# Mutating a nanobody against a halobacterial TusA protein

The surface this nanobody covers is an exposed β-strand, with a neighbouring helix and loops, on a TusA family sulfurtransferase from Halobacteria. All structures and binding effects here are computed, and none has been measured.

Target: MSEHDPDVTVDSRGATCPGPLMDLIGTVKESEEGTVIDLLTGDSGSKNDVPDWLDEAGHEHLGTVQADDHWRISIRV

Starting nanobody: QLQLVESGGGLVQAGGSMRLSCAASRNLRDYTYGWHRQAPGKQRELVAKIGGGVTEAADSVKGRFTISRDNTKNTVYLQMNSLKVEDTAVYYCAAYRPFITVTYWGQGTQVTVSS

A model of the two together, with the target as the first chain:
Amino acid sequence: MSEHDPDVTVDSRGATCPGPLMDLIGTVKESEEGTVIDLLTGDSGSKNDVPDWLDEAGHEHLGTVQADDHWRISIRV
Amino acid sequence: QLQLVESGGGLVQAGGSMRLSCAASRNLRDYTYGWHRQAPGKQRELVAKIGGGVTEAADSVKGRFTISRDNTKNTVYLQMNSLKVEDTAVYYCAAYRPFITVTYWGQGTQVTVSS
């Protein structure tokens, strides 16, 4: 089901905190409002930290889906 | 910032041809471009890539599909020949950022091949 097709996929599977969040922040800064970004991470610290950052920065957390070996966090800028 | 807009999809009879276009909002000389497709109930799969003077195509489309690009128009093309019903899918343009695993996606264009 592709209810939130991404405009951008950021694959940070292999990075540890704070790498995935840093990759996301960099991508958000170059994205227009309304851009849908999927962030892929295997790091649980980053998976927990990203929603907090989104709330503080004023971006929408669309959801988090757990796959076998990573999380996919969907956001709207 | 970077936007990719696909066009050219539609309905075509098996054995026919179709050309997809993907317009990029800015010049991406250092980027690799690709076309992916997603059939109903299936995972999105790579169809073809072009970058750095190199092209690749999935085995299932080799000899039938050709990827090309026109840097003066910031446009990537997928020429699809000898279309088969199994080629039916939503086709997505992709741009791959160098040195960072970031993929930019277009909105997708439906290609439907009828028998």
């Amino acid at each position: 089901m592709s209810e939130h097709d991404p405009d951008v996929t950021v694959d940070s599977r292999g990075a540890t905190c704070p790498g995935p969040l840093m990759d996301l922040i960099g991508t958000v800064k170059e994205s227009e409002e309304g851009t849908v970004i999927d962030l892929l991470t295997g790091d649980s610290g980053s998976k927990n930290d990203v929603p907090d950052w989104l709330d503080e920065a004023g971006h929408e957390h669309l959801g988090t889906v757990q796959a076998d070996d990573h999380w996919r966090i969907s956001i709207r800028v | 910032q970077l936007q990719l807009v696909e066009s050219g999809g539609g309905l075509v009879q098996a054995g026919g041809s179709m050309r997809l276009s993907c317009a990029a909002s800015r010049n991406l000389r250092d980027y690799t471009y690709g076309w992916h497709r997603q059939a109903p109930g299936k995972q999105r799969e790579l169809v073809a890539k072009i970058g750095g003077g190199v092209t690749e195509a999935a085995d299932s489309v080799k000899g039938r599909f050709t990827i090309s690009r026109d840097n003066t128009k910031n446009t990537v093309y997928l020429q699809m020949n000898s279309l088969k019903v199994e080629d039916t899918a939503v086709y997505y343009c992709a741009a791959y950022r160098p040195f960072i695993t970031v993929t930019y996606w277009g909105q997708g264009t439906q290609v439907t091949v009828s028998s």

Numbering is sequential along each chain and follows no antibody scheme. The nanobody's CDR3 runs alongside the target strand, with Thr101, Thr103 and framework Trp105 making backbone hydrogen bonds to target Asp11, Thr9 and Asp7, respectively. Each step mutates the template, meaning the best nanobody so far.

## Step 1: Asn101

Asparagine goes in place of Thr101, which lies against target Asp11 and bonds to its backbone through both main chain and side chain. The result is a large predicted gain, and this becomes the template. Asn101 keeps the packing and main-chain bond but not the side-chain bond, while Tyr104 loses a hydrogen bond to target Glu30. These contacts do not explain the gain.

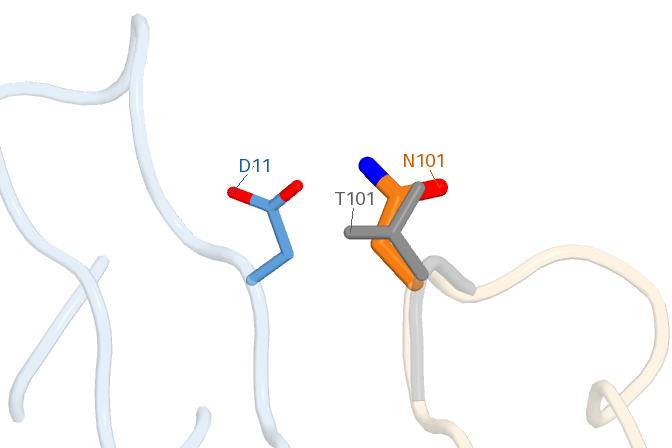
Asparagine (orange) in place of Thr101 (gray), beside target Asp11 (blue). Each close-up shows one of several predicted models, with close polar atoms joined by dashes; the text follows the consensus of the predictions, so the two can differ.

## Step 2: Lys97, Trp101, Ile102

Here we have lysine in place of Arg97, tryptophan in place of Asn101 and isoleucine in place of Val102. The old residues contact target Glu30, Asp11 and Val10, respectively. The set is predicted to impair binding. All those contacts survive, including the salt bridge from position 97, so the cause is unclear.

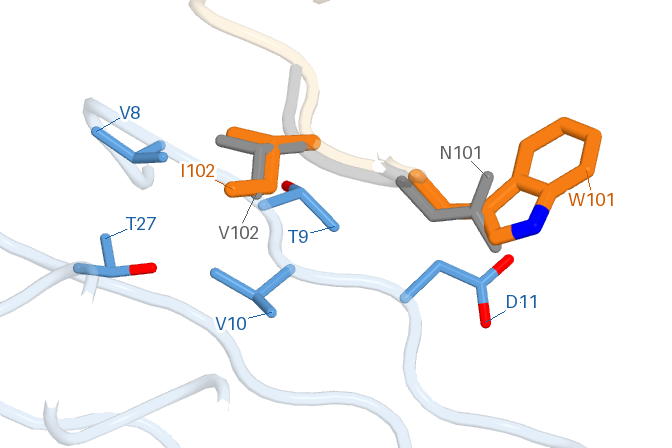
Trp101 and Ile102, with target Val8 to Asp11 and Thr27.

## Step 3: Asn103

Asparagine is tried in place of Thr103, the backbone partner of target Thr9. A large predicted loss follows, with no reliable bound arrangement. Threonine's β-branched side chain favors an extended backbone, so asparagine may support the pairing less well.

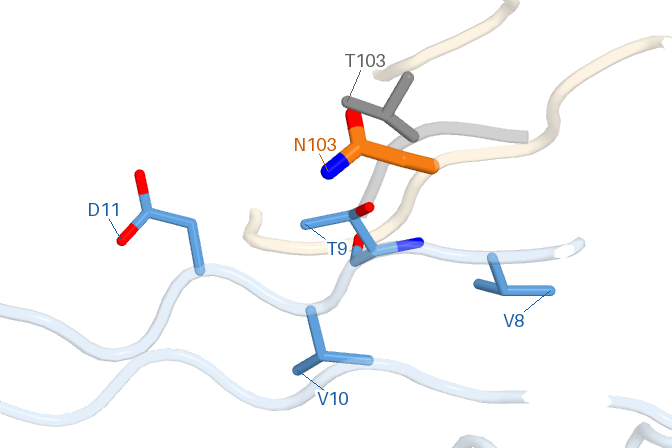
Asn103 laid onto the template's pose, with target Val8 to Asp11.

## Step 4: Met101, Leu102, Phe104

Methionine goes in place of Asn101, leucine in place of Val102 and phenylalanine in place of Tyr104, changing the residues that rest on target Asp11, Val10 and Val8. This is predicted to impair binding severely. The complex cannot be modelled with confidence, and no single mutation can be blamed.

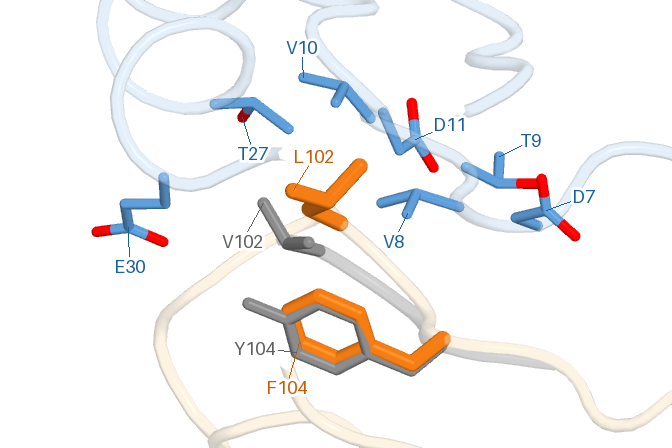
Leu102 and Phe104 laid onto the template's pose, with target Asp7 to Asp11, Thr27 and Glu30.

## Step 5: Gly54

In CDR2, glycine goes in place of Val54, which has no lasting contact with the target. Predicted binding is essentially unchanged, and the template stays. Glycine makes no contact either, suggesting that this side chain is dispensable.

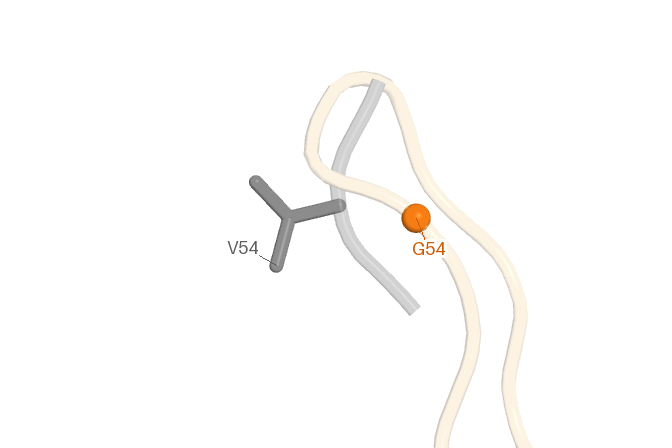
Gly54, with no target residue close enough to show.

## Step 6: Tyr53, Gly54, Arg100

This step puts tyrosine in place of Gly53, glycine in place of Val54 and arginine in place of Ile100. None of the old residues steadily touches the target. There is a predicted gain, and all three mutations enter the template.

Arg100 reaches the target helix, forming a salt bridge with its Glu30 and a hydrogen bond with its Thr27. Asn101 adds a bond to the backbone of target Asp11, while Val102 eases off target Val10. A long, positive side chain suits this acidic surface, and the CDR2 pair stays out of contact, so arginine is the likeliest contributor, though this step does not isolate it.

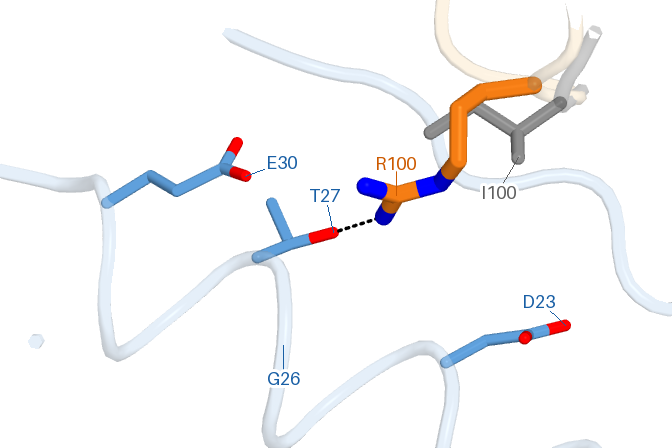
Arg100, with target Asp23, Gly26, Thr27 and Glu30.

## Step 7: Ile104

Isoleucine goes in place of Tyr104, which leans on target Val8. The mutation is predicted to impair binding. Ile104 only grazes target Asp7, although Val102 regains target Val10. The shorter, branched side chain probably cannot cover the surface the ring does.

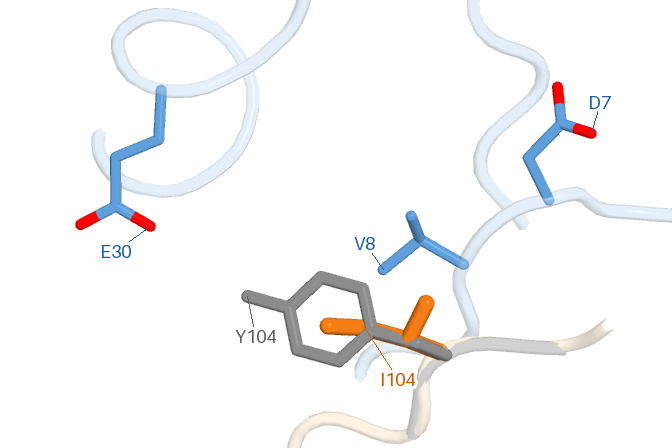
Ile104, with target Asp7, Val8 and Glu30.

## Step 8: Leu103

Leucine is tried in place of Thr103, whose backbone pairs with target Thr9. The predicted loss is large, and no convincing complex emerges. With polar asparagine and hydrophobic leucine faring alike, threonine's β-branching or its hydroxyl may be what matters.

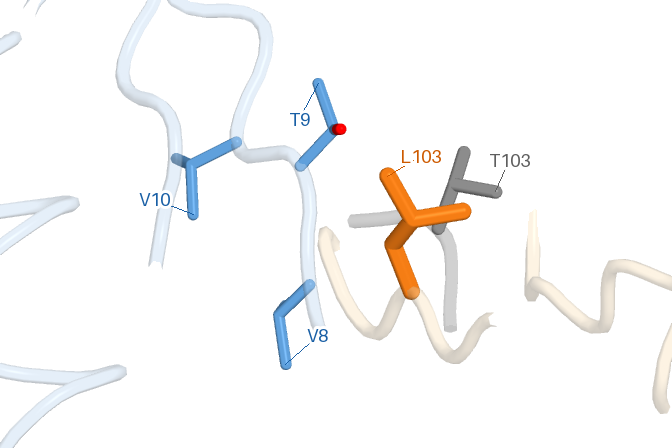
Leu103 laid onto the template's pose, with target Val8, Thr9 and Val10.

## Step 9: Ile28, Glu96, Tyr98

The nanobody receives isoleucine in place of Leu28 in CDR1, with glutamate in place of Tyr96 and tyrosine in place of Pro98 in CDR3. None of these positions holds a target contact. The outcome is a large predicted loss. The new residues also stay clear, but the nanobody shifts, parting Arg97 from target Glu30 and Arg100 from target Thr27. The old residues may help shape the loops.

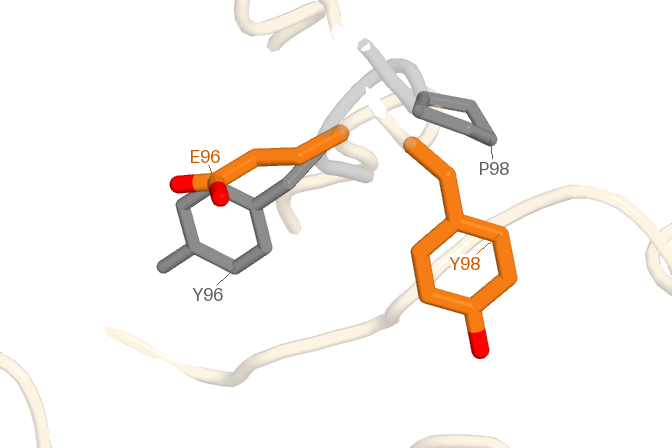
Tyr98 and Glu96, with no target residue in range.

## Step 10: Gln100

Glutamine goes in place of Arg100, the partner of target Thr27 and Glu30. This brings a predicted loss. Shorter and uncharged, glutamine keeps neither contact, which supports a role for arginine's reach and charge.

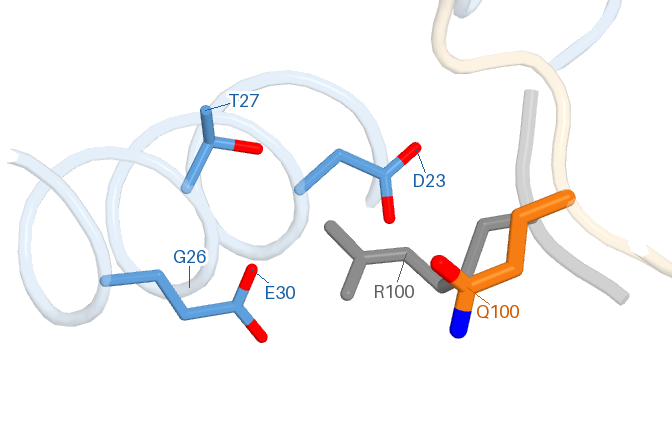
Gln100, with target Asp23, Gly26, Thr27 and Glu30.

## Step 11: Thr99

Threonine goes in place of Phe99, a CDR3 residue with no persistent target partner. The change is predicted to impair binding. Threonine has no partner either, so the contacts offer no explanation.

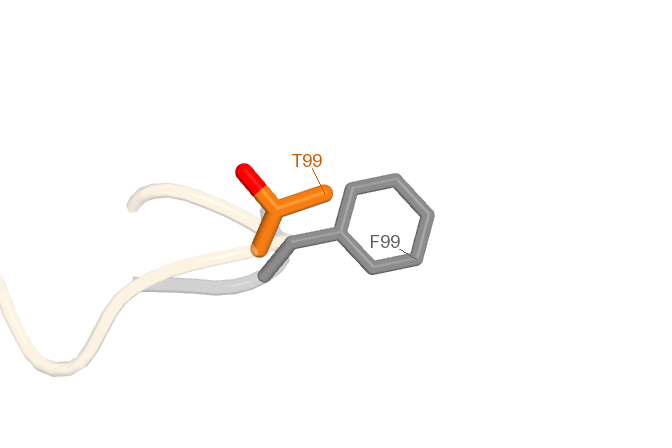
Thr99, with no target residue near enough to draw.

## Step 12: His102, Tyr103, Ser104

Next come histidine in place of Val102, tyrosine in place of Thr103 and serine in place of Tyr104. The valine brushes the target strand and helix, the threonine pairs with target Thr9, and the old tyrosine covers target Val8. A large predicted loss results, with no dependable docking. Removing two β-branched residues and a packing ring may undo the strand pairing.

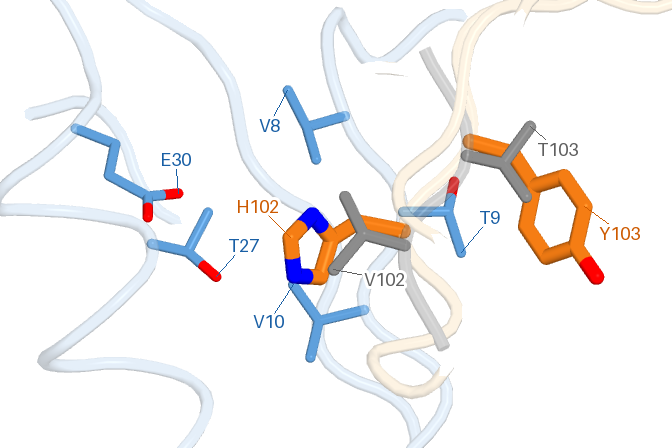
His102 and Tyr103, with target Val8 to Val10, Thr27 and Glu30.

## Step 13: Asp101, Ile102, Phe104

Aspartate goes in place of Asn101, isoleucine in place of the loosely touching Val102, and phenylalanine in place of Tyr104. The outer two positions sit on target Asp11 and Val8. Together the mutations are predicted to impair binding greatly, leaving the nanobody's placement uncertain. Repulsion between Asp101 and target Asp11 is plausible, but is not tested alone.

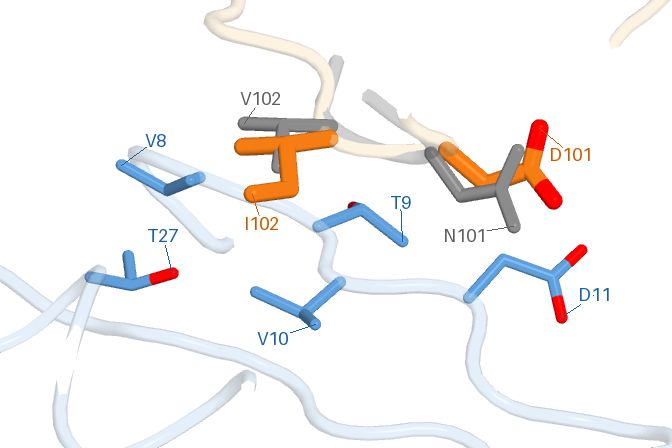
Asp101 and Ile102, with target Val8 to Asp11 and Thr27.

## Step 14: Ile29, Asp53, Tyr98

Each CDR changes at a position without steady target contact: isoleucine in place of Arg29, aspartate in place of Tyr53 and tyrosine in place of Pro98. The result is a predicted loss. No new contacts appear. Losing proline's rigidity, or turning more negative against an acidic target, could be responsible.

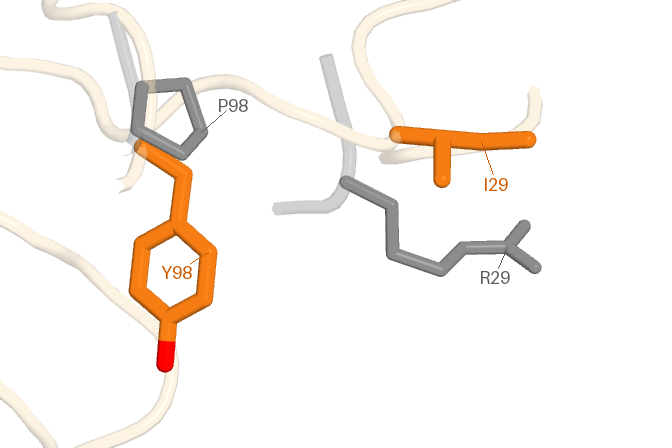
Nanobody Ile29 and Tyr98, with no target residue in range.

## Step 15: Ile28, Ser97, Lys100

This variant has isoleucine in place of Leu28, serine in place of Arg97 and lysine in place of Arg100. The leucine has no target partner, while both arginines pair with target Glu30. The predicted loss is large. Lys100 keeps its salt bridge but misses target Thr27, Ser97 makes no contact, and Val102 returns to target Val10. A weaker hold on the helix may contribute.

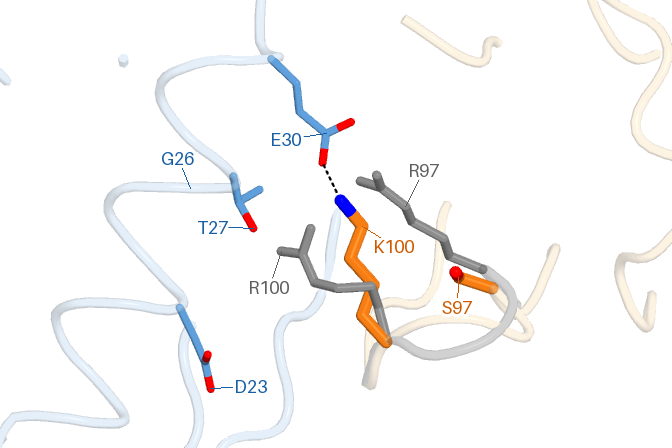
Lys100 and Ser97, with target Asp23, Gly26, Thr27 and Glu30.

## Step 16: Pro97

Proline goes in place of Arg97, which forms a salt bridge with target Glu30. Predicted binding holds about level, and the template stays. The bridge disappears, as do the side-chain bonds from Arg100 to target Thr27 and from Asn101 to target Asp11. Tyr104, however, now hydrogen-bonds to target Glu30, which may compensate, as may a stiffer loop.

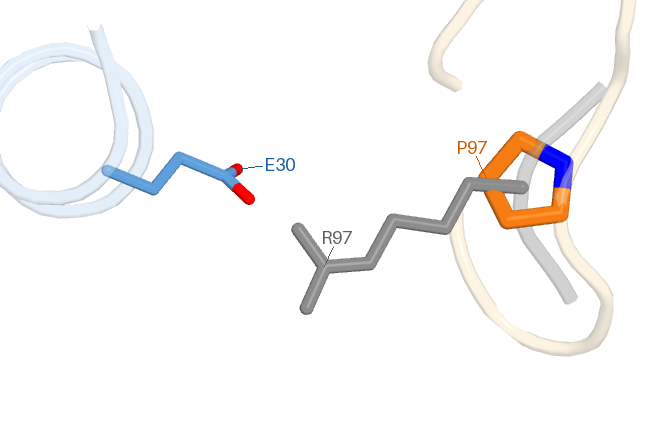
Pro97, with target Glu30.

## Step 17: Asn97, Tyr101, Leu104

We put asparagine in place of Arg97, tyrosine in place of Asn101 and leucine in place of Tyr104, altering the partners of target Glu30, Asp11 and Val8. This is predicted to impair binding sharply. Asn97 loses the salt bridge and Tyr101 keeps only the main-chain bond. Leu104 still meets target Val8 and Val102 regains target Val10, but that packing apparently falls short.

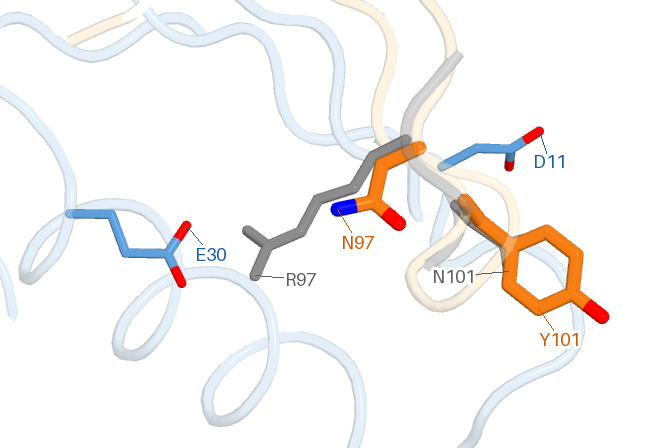
Tyr101 and Asn97, with target Asp11 and Glu30.

## Step 18: His102

Histidine goes in place of Val102, which only skims target Val8, Thr9, Val10 and Thr27. A large predicted loss follows. Yet His102 presses against target Val8 and Val10 and hydrogen-bonds to target Thr27, which Arg100 releases. Burying a polar ring among valines, or giving up β-branching, may cost more than these contacts return.

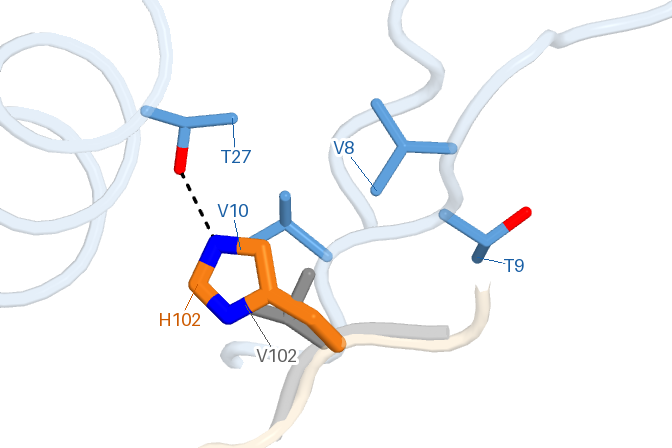
His102, with target Val8 to Val10 and Thr27.

## The design with Tyr53, Gly54, Arg100 and Asn101

The best design is the template from step 6, a large predicted gain over the start.

Final nanobody: QLQLVESGGGLVQAGGSMRLSCAASRNLRDYTYGWHRQAPGKQRELVAKIGGYGTEAADSVKGRFTISRDNTKNTVYLQMNSLKVEDTAVYYCAAYRPFRNVTYWGQGTQVTVSS

Its interface is modelled with moderate confidence. The framework contributes too: Gln1 hydrogen-bonds to target Glu32 and Thr35, and Gln107 to target Asp7.

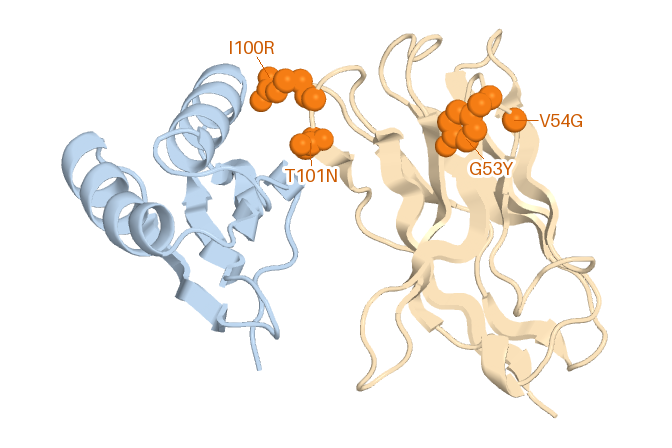
The final complex, with the target pale blue, the nanobody pale orange and mutated side chains as orange spheres.

The predictions favor a binder that pairs with the target strand through positions 101, 103 and 105. That means asparagine at 101, a compact hydrophobic valine at 102, threonine at 103 and tyrosine at 104. Trp105, never varied, covers target Pro6 to Val8. Toward the helix, they favor arginine at 100 to reach target Glu30, while 97 accepts arginine or proline. They argue against replacing Thr103 or Phe99 and against histidine at 102. Less certainly, since the evidence comes from combined mutations, they also argue against adding negative charge or disturbing Tyr96 and Pro98.